# Side-chain replacements in a minibinder against RimP

The target is the ribosome maturation factor RimP N-terminal domain-containing protein from Bacillota.

Target sequence: MEDKVKALVEDKIKDLGLFVSSVYYSTEEGVKSLNIELDSDDVIDVNKITTATKIINPIMDDNNLCDDIDVLDIHSKEKGDM

Starting binder: MKKLTFRFIRFKDDDGNTVNEVEVYDPQGKLLFQLAGKDGDDDKESAKQQFEEMINGIRDEDYEEVLKEMPDNFYDVLQQQLENEENN

Every structure and binding effect described here is a computed prediction, not a measurement.

## 1. F6N

In the binder's first strand, F6 rests against target D45, V46 and I49 and pairs its backbone with target S76. With F6N, predicted affinity holds about steady, so the starting design remains the incumbent, the best so far. The variant cannot be placed reliably on the target, so the tie says little about whether asparagine fits.

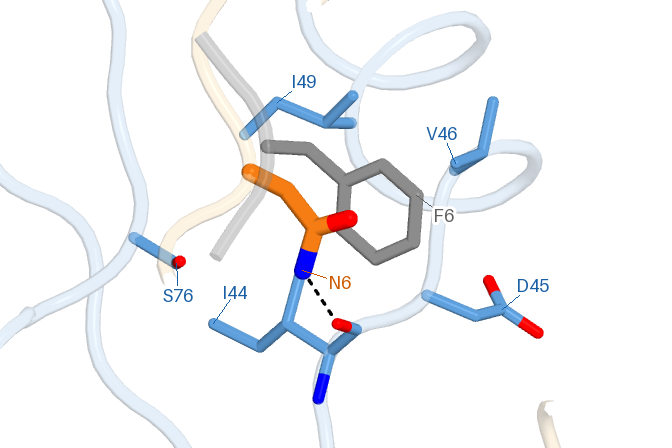
F6N near target I44, D45, V46, I49 and S76, with the old side chain gray, the new one orange and target residues blue. Throughout, dashed lines are the polar contacts of just the one model drawn; a bond that most other predictions lack is treated as absent in the text.

## 2. Q28H

Binder Q28 lies in a loop with no stable target contact. From what the model says, Q28H likely has little effect on binding, and it is not kept. Histidine finds no lasting partner either.

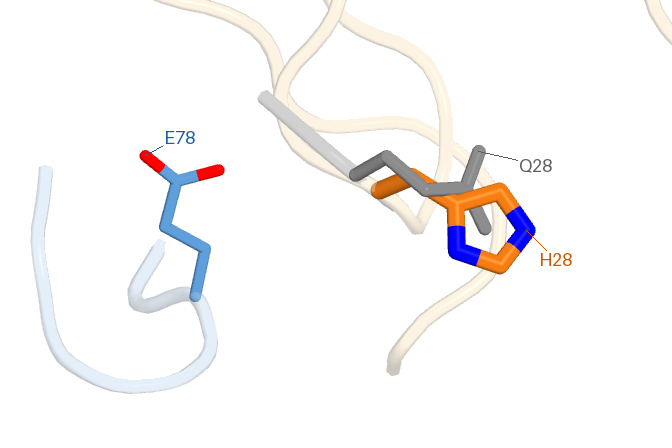
Q28H, shown with target E78.

## 3. N20L and M70L

Neither N20, in the binder's second strand, nor M70, in its second helix, steadily touches the target. With N20L and M70L in place, the variant appears in the model to match the incumbent, which stays. Its pose is too uncertain to interpret the leucines.

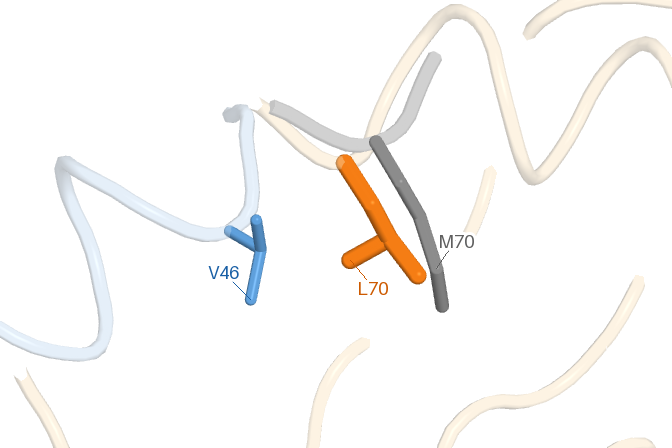
M70L, shown with target V46.

## 4. R7M and K12L

On the binder's first strand, R7 forms a salt bridge with target D73 and leans on H75, while K12 grazes target D70. Grafting R7M and K12L onto the incumbent loosens its predicted grip, and both are dropped. No reliable pose emerges. Removing positive charges near acidic residues may be the cost, but neither replacement is isolated.

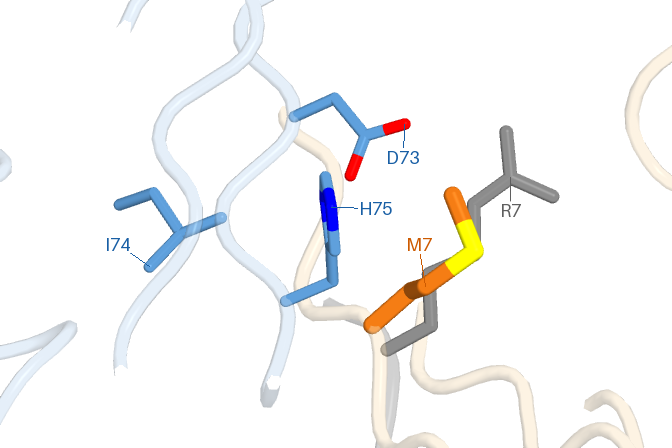
R7M beside target D73, I74 and H75.

## 5. R7K and Q81M

This variant pairs R7K, at the position facing target D73 and H75, with Q81M, where the binder's helix brushes target T50, T53 and K54. Predicted affinity barely moves, and the incumbent stands. K7 preserves arginine's salt bridge and packing, while M81 only skims target T53, consistent with a tie.

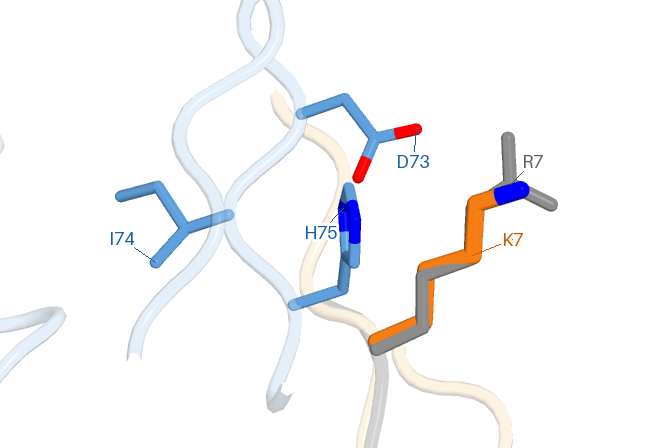
R7K beside target D73, I74 and H75.

## 6. R7H and I9K

Binder R7 pairs with target D73, while nearby I9 only grazes target V71, L72 and D73. According to the model, R7H with I9K likely enhances binding, and this variant becomes the incumbent.

H7 hydrogen-bonds to target D73 and rests on D73 and H75, and K9 lies against target V71 and D73, although binder F6 leaves target D45. Fuller coverage of the target strand may outweigh the lost salt bridge, but the credit cannot be divided.

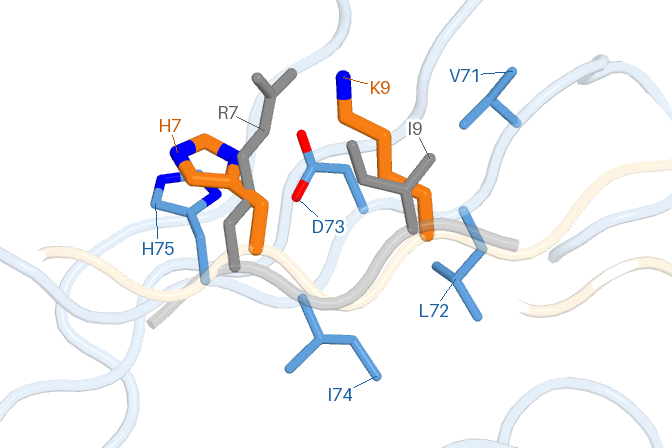
R7H and I9K along target V71 to H75.

## 7. G29R and V66Q

Binder G29, in a loop, and V66, in the second helix, have no steady target partners. With G29R and V66Q in place, the variant is predicted to outbind the incumbent and succeeds it.

The pose shifts. Q66 meets target V43 and D45, hydrogen-bonds to the I44 backbone and pairs its own backbone with V46. Binder F6, F51 and E65 gain contacts with target D45, V46 and V43, respectively. Glutamine's reach and polar tip could explain the gain, though R29, without a steady contact here, cannot be ruled out.

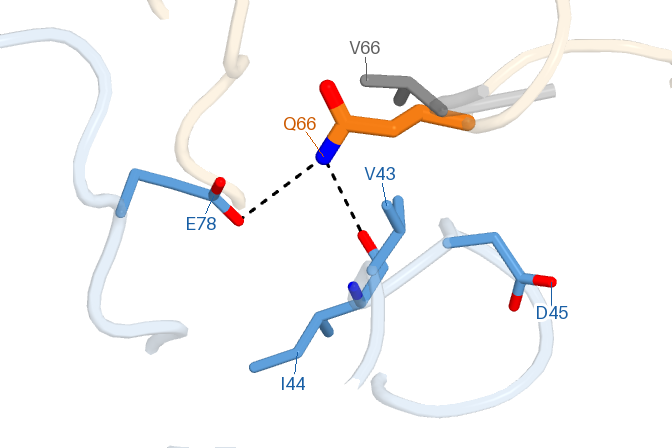
V66Q with target V43, I44, D45 and E78, the old binder overlaid on the new pose.

## 8. K9P

Binder K9 lies against target V71 and D73. Grafting K9P onto the incumbent weakens its modelled hold, and the replacement is discarded. P9 hardly reaches the target strand, the pose moves, binder F6 loses target D45 and I49, and F8 loses target T50. Proline lacks an amide hydrogen and constrains the backbone, so it probably distorts the pairing strand.

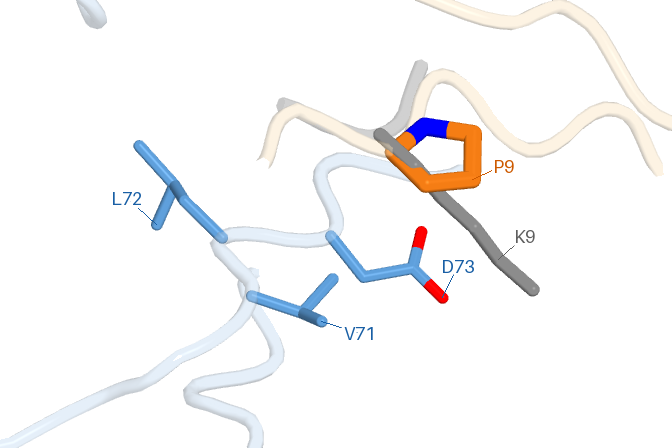
K9P opposite target V71, L72 and D73.

## 9. F8S and R10L

Binder F8 covers target I49, T50 and T53, and R10 forms a salt bridge with target D61. Their backbones pair with target I74 and L72. When the binder is modified through F8S and R10L, predicted affinity falls sharply, so the incumbent stays.

Backbone pairing survives in a shifted pose. S8 hydrogen-bonds to target T53 but leaves I49 and T50, while L10 meets target T53, N57 and L72 without a salt bridge. Binder F51 and Q66 also lose contacts. Strand pairing seems insufficient without the buried ring, the charge, or both.

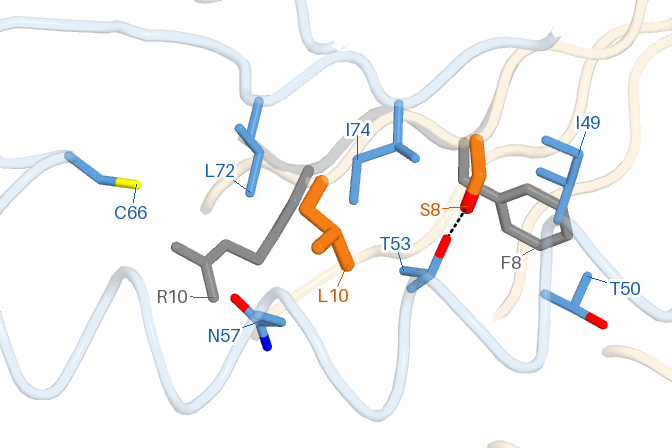
F8S and R10L among target I49, T50, T53, N57, L72 and I74.

## 10. M1S

The binder's first residue, M1, brushes target K79 and G80. The model suggests that M1S likely strengthens binding, and it is carried forward. S1 touches the same residues and target D81, all lightly. A small polar residue may suit this charged tail, but such faint contacts do not settle the reason.

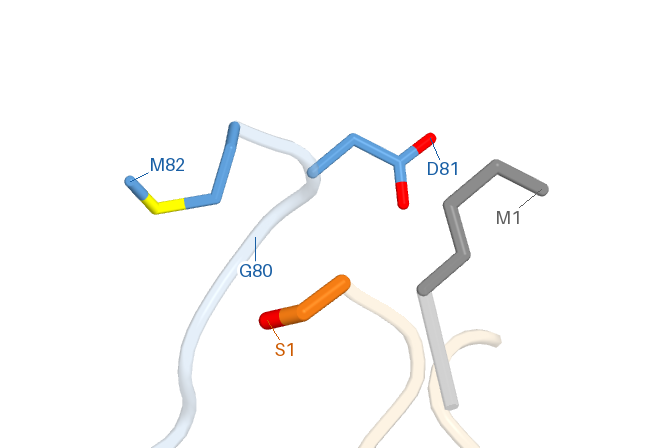
M1S near target G80, D81 and M82, the old binder overlaid on the new pose.

## 11. K3P, L82R and N84R

Binder K3 grazes target V43 from a loop; in the second helix, L82 rests on target D61 and N84 has no steady partner. With K3P, L82R and N84R in place, the variant appears in the model to outbind the incumbent, and all three are kept.

P3 sits against target K79, and R84 lies on target P58 and forms a salt bridge with D62, while R82 has no stable contact. Binder E69 gains a hydrogen bond to target N47, and M70 and N73 settle on target V46, as F51 leaves V46 and E65 and Q66 leave target V43. The new charge pair and helix contacts plausibly help, though no replacement is tested alone.

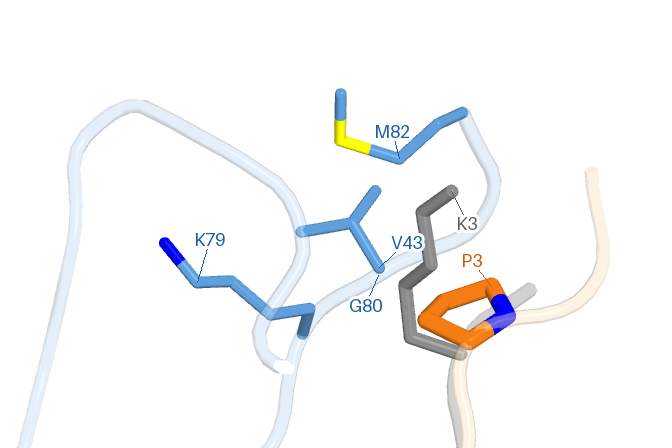
K3P with target V43, K79, G80 and M82.

## 12. K9R and R29N

Binder K9 contacts target V71 and D73, and R29 by now forms a salt bridge with target E78. Grafting on K9R and R29N leaves the predicted grip essentially unchanged, and neither is kept. R9 gains a salt bridge to D73, while N29 touches E78 without one, so gain and loss may cancel.

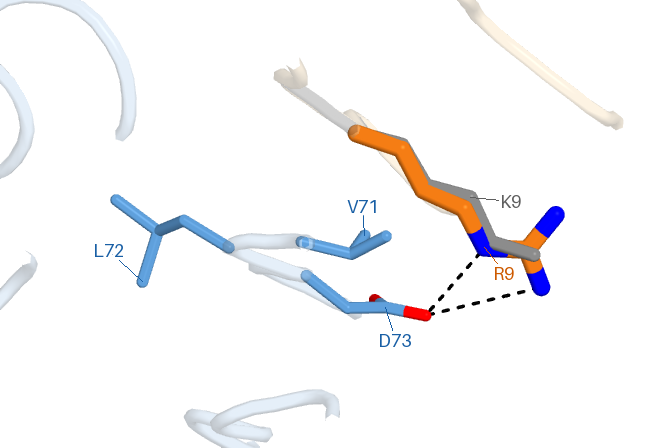
K9R opposite target V71, L72 and D73.

## 13. P3F, L4I and F6M

Binder P3 rests on target K79, L4 grazes target S76, and F6 covers target D45, V46 and I49. With P3F, L4I and F6M, computed affinity falls, and the incumbent remains.

F3 adds target V43, M6 adds target I44, and I4 changes little. However, the contacts that binder E69, M70 and N73 gained in variant 11 give way to the earlier set. The newer helix arrangement may be worth more than the added packing.

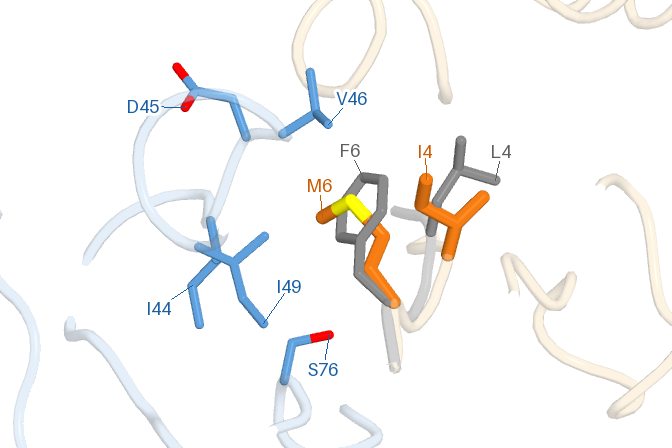
F6M and L4I near target I44, D45, V46, I49 and S76.

## 14. K2R

K2, in the binder's opening loop, makes no steady target contact. From what the model says, K2R likely enhances binding, giving a new incumbent. R2 just reaches target D81. Its broader charged group may favor that acidic neighbor, though the contact is thin evidence.

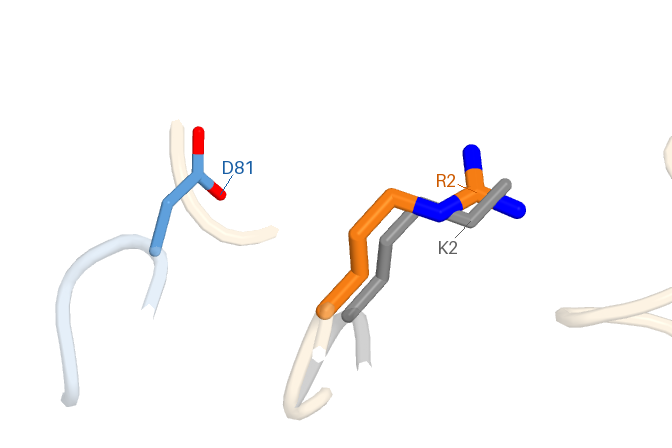
K2R near target D81.

## 15. N73Q, Q81E and E85L

Binder N73 lies against target V46 and T50 and hydrogen-bonds to N47 and T50; farther along the binder's helix, Q81 and E85 lack steady partners. With N73Q, Q81E and E85L in place, the variant is predicted to fall far short of the incumbent and is dropped.

Q73 keeps target V46 and the T50 bond, but both it and binder E69 lose target N47. E81 meets target N57, and L85 stays unengaged. Binder R84 switches from target D62 to D61, Q80 leaves target P58, and V77 gains target K54. The longer amide may upset the hydrogen bonds around N47, although the other replacements could contribute.

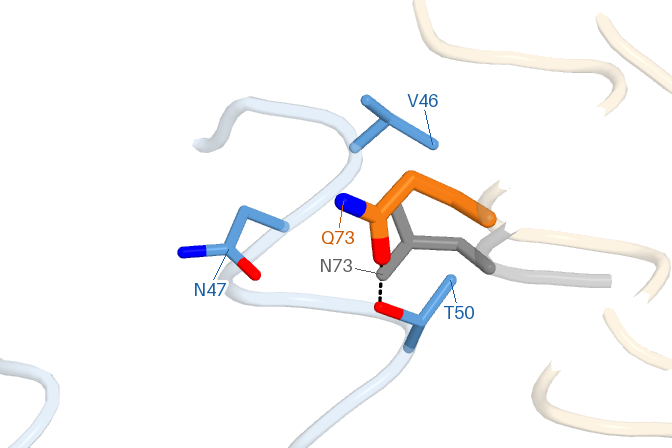
N73Q beside target V46, N47 and T50.

## 16. K48R

K48, in the binder's first helix, has no stable target contact. Grafting K48R onto the incumbent loosens its predicted grip, so lysine stays. Arginine has no stable contact either, leaving the result unexplained.

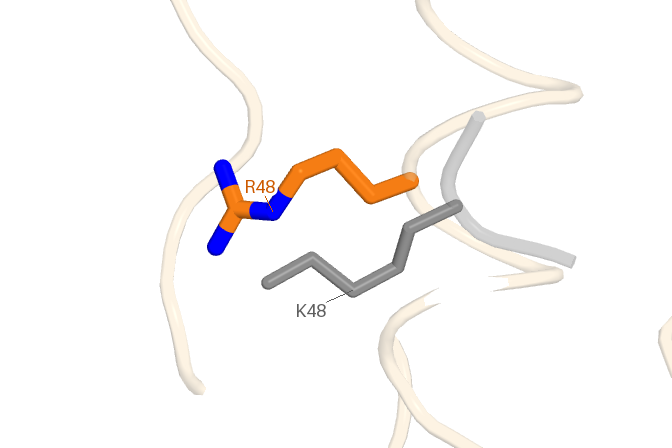
K48R, the old binder overlaid on the new pose, with no target residue near enough to draw.

## 17. M70A

Binder M70 now rests on target V46. When it is shortened through M70A, predicted affinity falls, and methionine is retained. A70 still touches V46, but binder N73 loses that residue and its bond to target T50, while Q66 regains target V43, D45 and V46. Methionine's bulk may seat the helix so that N73 can engage.

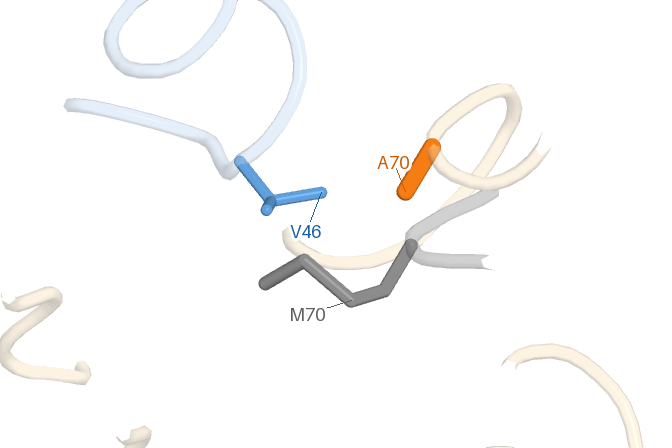
M70A beside target V46.

## The resulting design

The best design is variant 14, predicted to bind far better than the start. It carries M1S, K2R, K3P, R7H, I9K, G29R, V66Q, L82R and N84R.

Final binder: SRPLTFHFKRFKDDDGNTVNEVEVYDPQRKLLFQLAGKDGDDDKESAKQQFEEMINGIRDEDYEEQLKEMPDNFYDVLQQQREREENN

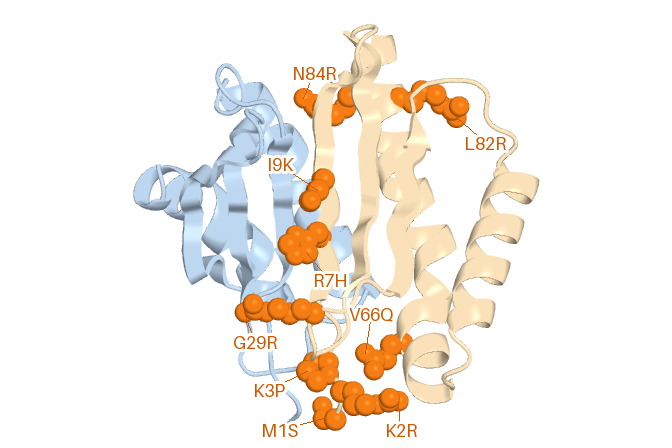
The final complex, with the target pale blue, the binder pale orange and side chains that differ from the start as orange spheres.

## What this target wants from a binder

The predictions favor a binder strand whose positions 6, 8 and 10 pair with the backbone of target S76, I74 and L72. On one face, F6 and F8 cover the target surface from V46 to T53, and R10 reaches target D61. On the other, polar or basic residues at 7 and 9 suit target D73.

They also favor a helix with a bulky residue at 70 against target V46, hydrogen bonds from E69 and N73 to target N47, Q80 at target K54, and R84 at target D62. In the binder's loops, R29 complements target E78, and S1, R2 and P3 suit the target's tail.

The models argue against proline within the strand and alanine at 70. From combined replacements, they also caution against losing F8 and R10, stripping the charges at 7 and 12, exchanging P3 and F6 for other hydrophobic residues, or lengthening N73.